Nanobody substitutions against the UPF0302 protein EV207_102120

The target is UPF0302 protein EV207_102120 from Bacillales, or possibly one domain of it: MEQIISVNEKRDFLKWFLNRFHLKSRECVWLLNYCISDDHLLSLFRFVDNIHGCTRSMVISEKSVSDKAFEYHKRHVTTDDPEKAFHDIRLNQEEPIFVQVNFSSPYRTPEYVGVLEDNPFCHKTVHDRFGEEADKIILKAEEKYLRETLNKEIDKALDEGDKETFEKLTNKLKMLNILD

The starting binder is a 126-residue nanobody (VHH): QVQLVESGGGLVQAGGSLRLSCAVSGRSFSDYAMGWFRQAPGKEREFVAGINLFGDKTYVADSAKGRFTISRDNAKNSVYLQMDSLKPEDTALYYCAALLGFGSTIRTGDSPYDYWGQGTQVTVSS

Predicted complex (target, then binder):
């Protein structure tokens, strides 16, 4: 049995979300309200608990969580600018948009659970093995990027004579080395 | 569909003032950033002033800075251009334009704007 999530259920969830929570930018609020008002655009939204492997996705976070406030991916292009996302969505209405919404206590929220779908790019057997390998690669790449970024900022602090920044950044790098 | 109707143009002496109005028909006026453009005979259309959809960011072209003020009234579905200290070089056909959506910056080129009025003539005599 397949459960079909109606446009009205998606609209009711997003209205509930916007009424209950505050976003970090009014531009994101405007974008969501624009999509809410259009049945066809809203029909493209597929809510998932993660966007891993999705070729077209959006991440929206309410103000109080530490997650990224807004991010939009399509193919190889990523933007944190809701204006750029709006223009792409307006011009490209044939493909679904996989939407991850971040807020406090999502598993205790019937409004969200009612619209939540499985990510179709997640395979329990193959993807668990492949996903575990990919997760390891991603963690290594993130650590490498963080180390490279810290080293660049440490070098900049040395060049500028910024003792306070130098000490903060070298302590952060020390913590990364301990966690190995 | 969005339609724009400018008014308030006319003949004025140099140093005088005019207030242009642009009435926007449509329930979604608050979804549009608004701009004023002008075109003198034989010249390209140029940006004059713009206001974001929230009404808290404005930008006025250097040629009009300190003399022109843009404002909007979402309750009246209208945008205004207050023109003070008018000069003969301000003589032009003035257009109201609307751009759907928001922007972190005011768009000063004419190509992004989705809807245009027919224009109102401003003539400044010396």
């Amino acid at each position: 049995m397949e459960q079909i999530i109606s446009v009205n259920e998606k609209r009711d969830f997003l209205k509930w979300f916007l009424n209950r929570f505050h976003l970090k930018s009014r531009e994101c609020v405007w974008l969501l309200n624009y999509c809410i008002s259009d049945d066809h655009l809203l029909s493209l939204f597929r809510f998932v608990d993660n966007i891993h492997g999705c070729t077209r996705s959006m991440v929206i976070s309410e103000k109080s969580v530490s997650d990224k406030a807004f991010e939009y991916h399509k193919r190889h292009v990523t933007t944190d600018d809701p204006e750029k996302a709006f223009h792409d969505i307006r011009l490209n209405q044939e493909e679904p948009i996989f939407v991850q919404v971040n807020f406090s206590s999502p598993y205790r929220t019937p409004e969200y659970v009612g619209v939540l779908e499985d990510n179709p790019f997640c395979h329990k057997t193959v993807h668990d093995r492949f996903g575990e390998e990919a997760d390891k690669i991603i963690l290594k790449a993130e650590e490498k990027y963080l180390r490279e970024t810290l080293n660049k900022e440490i070098d900049k602090a040395l060049d500028e004579g910024d003792k306070e920044t130098f000490e903060k950044l070298t302590n952060k790098l020390k913590m990364l080395n301990i966690l190995d | 569909q969005v339609q724009l109707v400018e008014s308030g143009g006319g003949l004025v002496q140099a140093g005088g003032s005019l207030r242009l109005s642009c009435a926007v028909s449509g329930r979604s006026f608050s979804d549009y950033a608004m701009g004023w453009f002008r075109q003198a005979p034989g010249k390209e259309r140029e940006f004059v002033a713009g206001i974001n959809l929230f009404g808290d960011k404005t930008y006025v072209a250097d040629s009009a800075k300190g003399r022109f003020t843009i404002s909007r009234d979402n309750a009246k579905n209208s945008v205004y251009l207050q023109m003070d200290s008018l000069k003969p070089e301000d003589t032009a056909l003035y257009y109201c334009a609307a751009l759907l959506g928001f922007g972190s910056t005011i768009r000063t080129g004419d190509s992004p704007y989705d809807y245009w009025g027919q224009g109102t003539q401003v003539t400044v005599s010396s």

The site on the target is mostly helical. One stretch presents Arg26, Glu27, Trp30 and Tyr34, and another presents Glu83, Lys84, Phe86, His87 and Arg90, with Asp81 in a nearby loop. Numbering runs sequentially along each chain and follows no antibody scheme. All structures and effects on binding here come from computation, not experiment.

Each variant is built on the best design so far, called the reference, and compared with it. The first reference is the starting nanobody, which cannot be placed on the target with confidence.

The Leu100Phe + Ser104Leu variant looks, in the prediction, like a worse binder than the reference. Both substitutions add hydrophobic bulk to CDR3. Neither design has a reliable pose, so there are no contacts to explain the result.

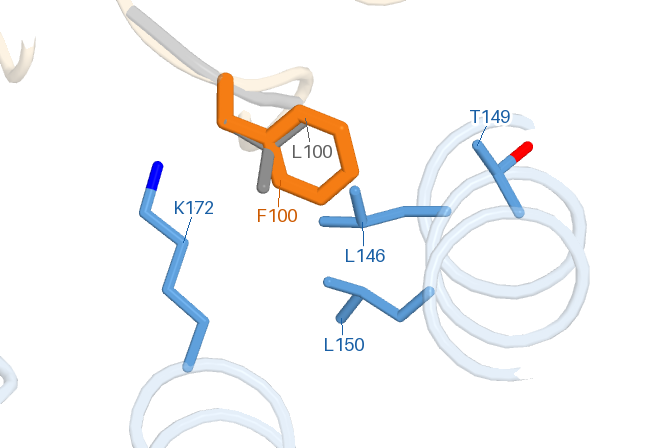
Leu100Phe near target Leu146, Thr149, Leu150 and Lys172, with the old binder laid onto the new pose; close-ups show the old side chain in gray, the new one in orange and target residues in blue. Here and below, any dashes link polar atoms that lie close in one sampled model; the text goes by what most predictions agree on, which may be fewer bonds.

Predicted binding after Phe102Tyr is weaker. The substitution adds a hydroxyl to an aromatic ring in CDR3, but the placement remains uncertain and the cause is unclear.

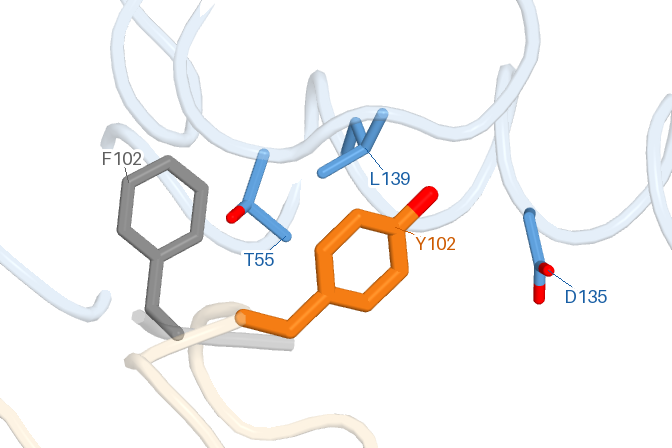
Phe102Tyr near target Thr55, Asp135 and Leu139, with the old binder laid onto the new pose.

The Thr105Gly + Ser111Trp variant is predicted to leave the nanobody better able to bind the target. A credible pose appears, with the new Trp111 of CDR3 against target His87 and Gly105 just grazing target Glu83. An indole offers a histidine ring a broad, flat face that serine lacks, although this pair alone cannot show which substitution matters. The variant becomes the reference.

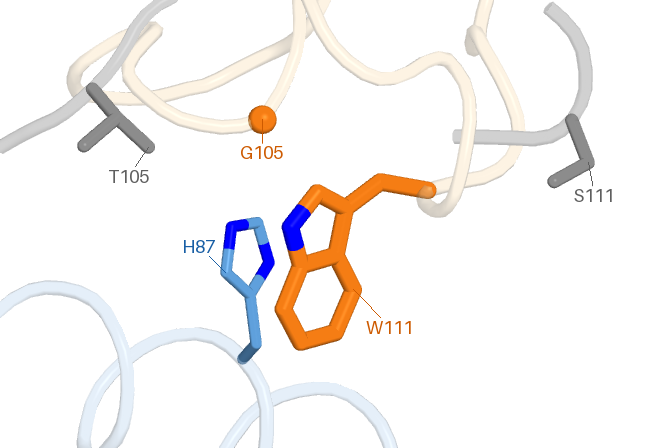
Ser111Trp + Thr105Gly with target His87, the old binder laid onto the new pose.

The computed outcome of Trp111Ser is a large loss of binding. This reversion keeps Gly105 but removes the ring that lies on target His87, and the pose is no longer dependable. Gly105 is therefore not enough by itself, and the tryptophan appears to be an anchor.

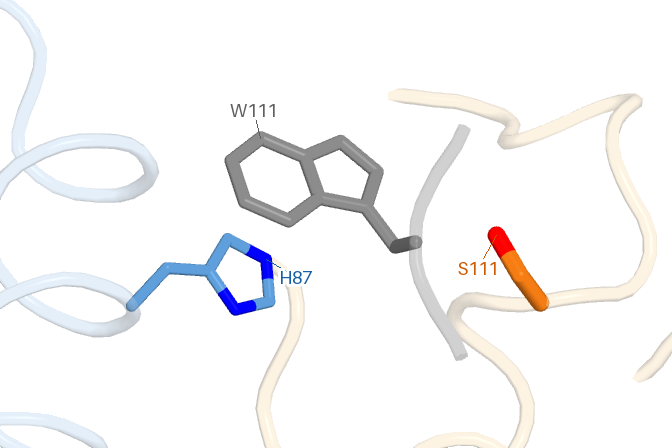
Trp111Ser with target His87, the variant laid onto the earlier design's pose.

Gly105Arg + Trp111Ser weakens predicted affinity. An arginine at 105 could in principle pair with target Glu83, but it does not make up for the missing tryptophan, and no clear pose emerges. Trp111 stays.

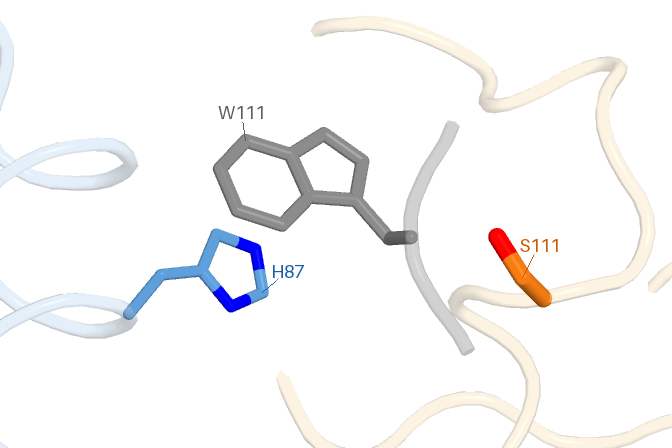
Trp111Ser from the double substitution, with target His87 and the variant laid onto the earlier design's pose.

The modelled binding outcome for Leu53Val + Ser104Phe, set against the reference, is a loss. In the reference, Leu53 of CDR2 rests on target Trp30, while Ser104 hydrogen-bonds to target Glu83 through both backbone and side chain. Valine has a shorter reach, and phenylalanine has no hydroxyl to offer a carboxylate. Either could explain why the pose becomes uncertain.

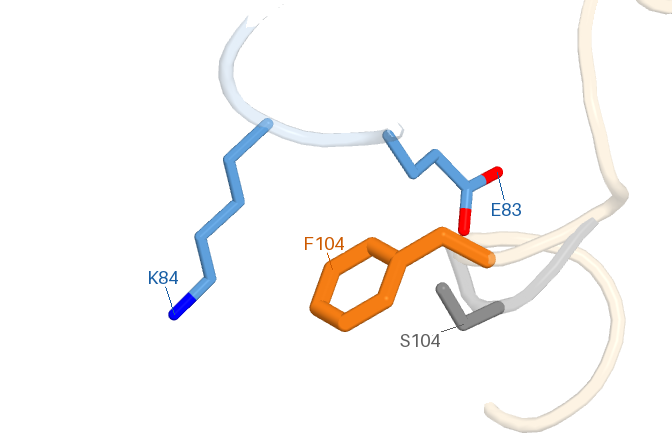
Ser104Phe with target Glu83 and Lys84.

The Asp31Ser variant is modelled as a far worse binder than the reference. Asp31 of CDR1 both hydrogen-bonds to target Trp30 and packs against it, and with serine the binder has no settled position. A carboxylate is a good acceptor for an indole NH, whereas serine is probably too short or too weak an acceptor to take over.

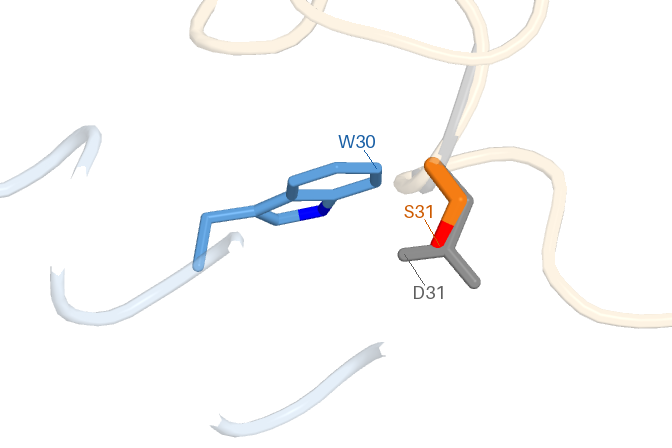
Asp31Ser with target Trp30, the variant laid onto the earlier design's pose.

Binding after Asp56Tyr is predicted to be much weaker. Asp56 of CDR2 forms a salt bridge with target Arg26. Tyrosine replaces the charge with a bulky neutral ring, and confidence in the pose is lost, which suggests that the charge pair helps hold CDR2 in place.

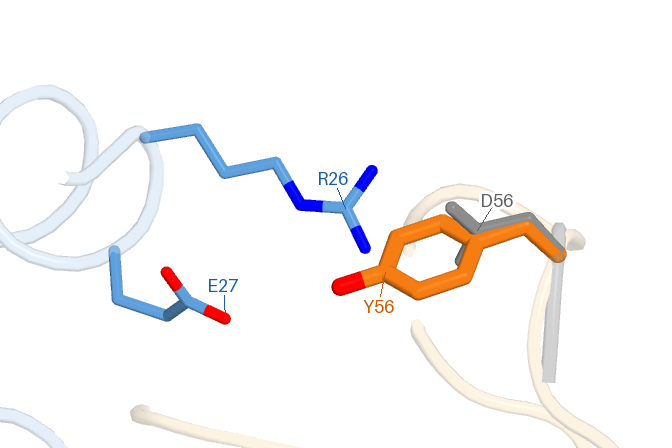
Asp56Tyr with target Arg26 and Glu27, the variant laid onto the earlier design's pose.

The Phe102Gly variant is expected to leave the nanobody better able to bind. Phe102 lies against target Glu27, Trp30, Pro82 and Glu83, whereas glycine only brushes Glu83 and His87. Elsewhere, binder Leu99 comes to rest on target His87. The contacts given up make this result hard to explain, but removing the side chain may let CDR3 settle into a better shape. Gly102 is carried forward.

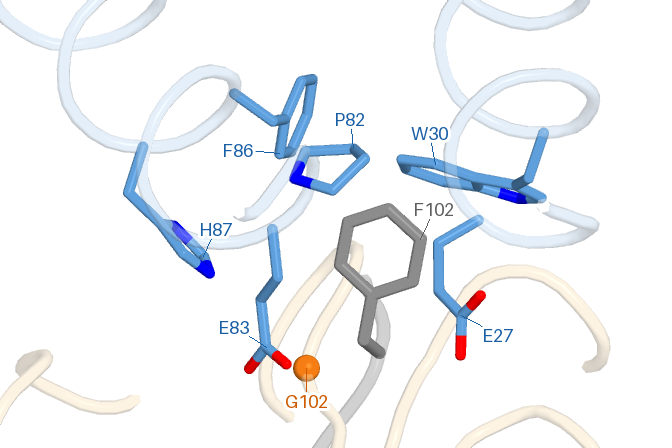
Phe102Gly with target Glu27, Trp30, Pro82, Glu83, Phe86 and His87.

The predicted outcome of Leu53Glu + Gly105Leu is a large loss of binding, with no trustworthy pose. Glutamate puts a charge where binder Leu53 covers target Trp30, and leucine puts a purely hydrophobic side chain beside the acidic target Glu83. Both are plausible mismatches, and their effects cannot be separated.

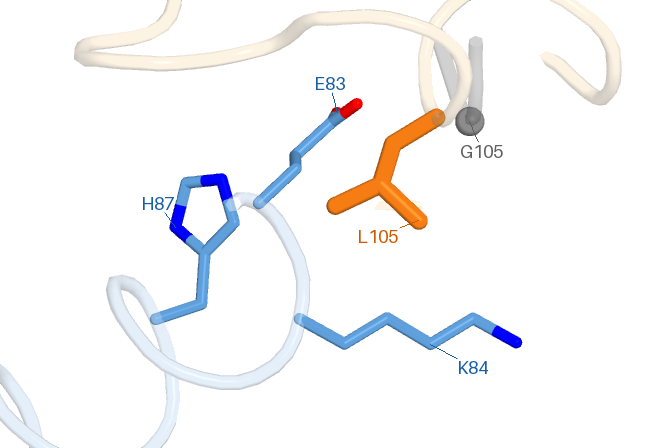
Gly105Leu with target Glu83, Lys84 and His87, the variant laid onto the earlier design's pose.

Gly105His improves predicted affinity. Where glycine makes only glancing contact with target Glu83, His105 forms a backbone hydrogen bond to it. Binder Ser104 also gains a hydrogen bond to target Glu27 and binder Arg107 a salt bridge with Glu83, while Leu99 loses its contact with His87. The benefit seems to come from the loop resettling against the acidic patch, beside which a polar imidazole is a reasonable fit. His105 joins the reference.

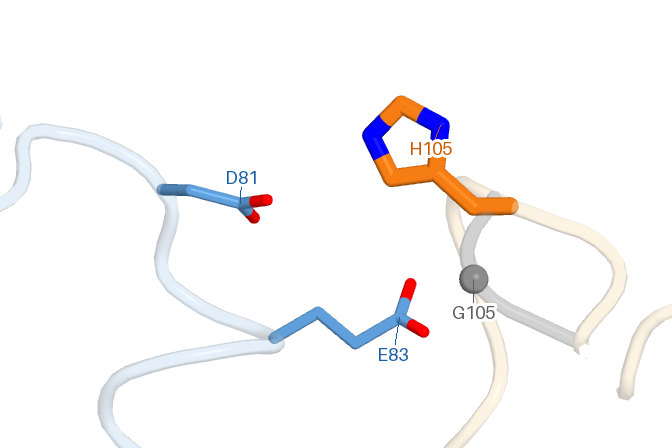
Gly105His with target Asp81 and Glu83.

For Phe54Asp, the computed binding outcome relative to the reference is a large loss. Phe54 of CDR2 packs against target Arg26 and Glu27, and with aspartate the placement becomes unreliable. Although an acid might pair with Arg26, it gives up the ring's surface and brings a like charge close to Glu27.

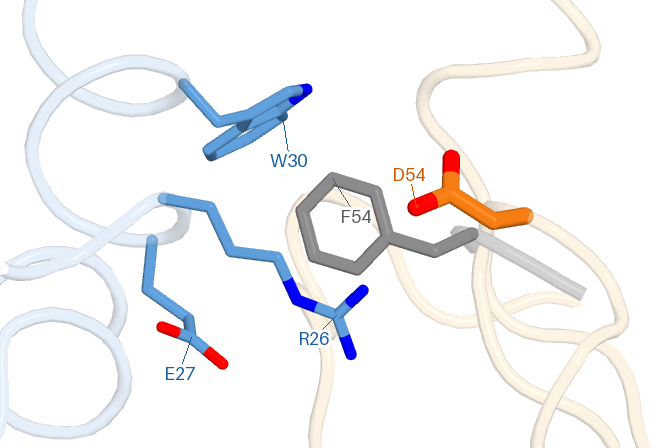
Phe54Asp with target Arg26, Glu27 and Trp30, the variant laid onto the earlier design's pose.

The Phe54Asn variant looks like a much worse binder in the model, again without a secure pose. Asparagine is about the size of aspartate but neutral, so charge repulsion cannot account for both results. The likelier common cause is loss of the large ring, which can lie along the target's long Arg26 and Glu27 side chains.

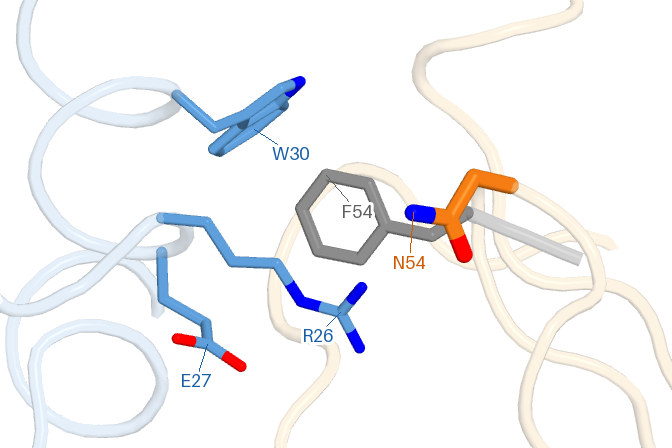
Phe54Asn with target Arg26, Glu27 and Trp30, the variant laid onto the earlier design's pose.

Computed binding after Asp31Val is much weaker, and the pose is in doubt. Valine could offer nonpolar contact to target Trp30 but cannot keep the hydrogen bond that aspartate makes. Together with the serine result, this suggests that position 31 needs an acceptor of the right reach.

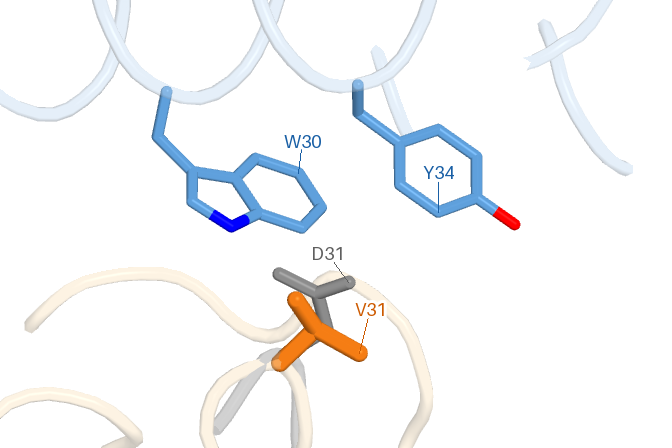
Asp31Val with target Trp30 and Tyr34, the variant laid onto the earlier design's pose.

The Gly103Leu variant is predicted to leave the nanobody far better able to bind. Gly103 of CDR3 contributes only a backbone hydrogen bond to target Glu83. Leucine keeps that bond and adds packing against target Glu27, Trp30 and Glu83, and binder His105 now packs against Glu83 too. Phe102 once touched those same three residues, so this surface seems to welcome a hydrophobic group that is better delivered from position 103. Leu103 is carried forward.

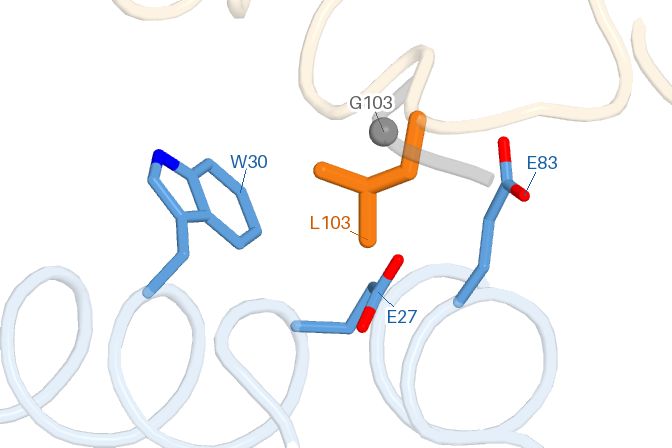
Gly103Leu with target Glu27, Trp30 and Glu83.

The modelled outcome of Gly102Ser is a large loss of binding. Both residues make only marginal contact with target Glu83, so the contacts do not explain it. Since glycine also outdoes phenylalanine here, the loop may need a backbone conformation or a tight fit that any side chain disturbs. Gly102 stays.

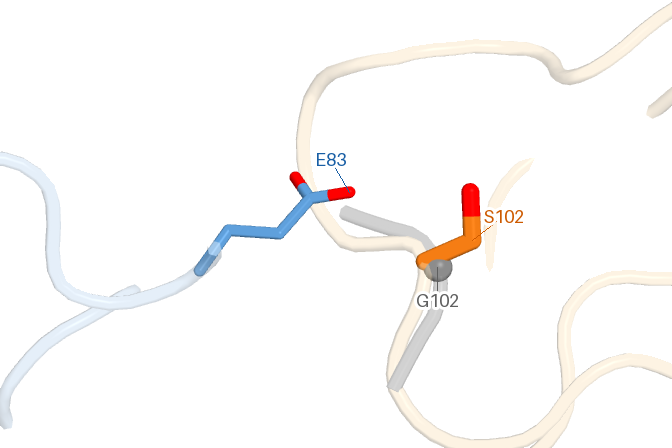
Gly102Ser with target Glu83.

The best design overall carries Phe102Gly + Gly103Leu + Thr105His + Ser111Trp, all in CDR3. It has a confidently modelled interface and is predicted to bind far better than the starting nanobody.

Its sequence is: QVQLVESGGGLVQAGGSLRLSCAVSGRSFSDYAMGWFRQAPGKEREFVAGINLFGDKTYVADSAKGRFTISRDNAKNSVYLQMDSLKPEDTALYYCAALLGGLSHIRTGDWPYDYWGQGTQVTVSS

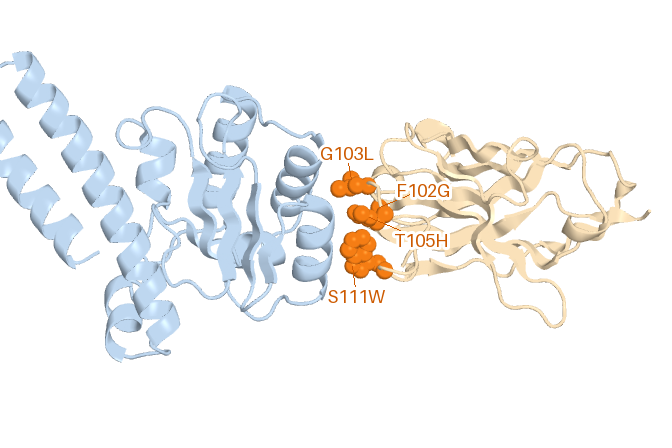
The whole final complex, with the target in pale blue, the binder in pale orange and the side chains that differ from the start as orange spheres.

For this target, the predictions favor a binder that surrounds Trp30. In the best design, binder Leu53, Phe54 and Leu103 supply hydrophobic packing there, while Asp31 hydrogen-bonds to it and also touches target Tyr34. Binder Phe54 covers target Arg26 as well, and Asp56 pairs with its charge. On the other stretch, the predictions favor a large aromatic at binder position 111, where tryptophan lies against target Lys84 and His87. Binder residues 103 to 105 hold target Glu83 through backbone hydrogen bonds, helped by the Ser104 hydroxyl, and His105 adds a hydrogen bond to target Asp81. Binder Leu100 packs against target Tyr34, Phe86 and Arg90, and binder Asp114 forms a salt bridge with Arg90, though neither position is tested alone.

The predictions argue against a side chain at binder position 102, small polar residues at 54 or 111, and replacing the aspartates at 31 and 56. Shortening or charging Leu53 and putting hydrophobic bulk at 104 or 105 also look unfavorable, but that evidence comes only from paired substitutions.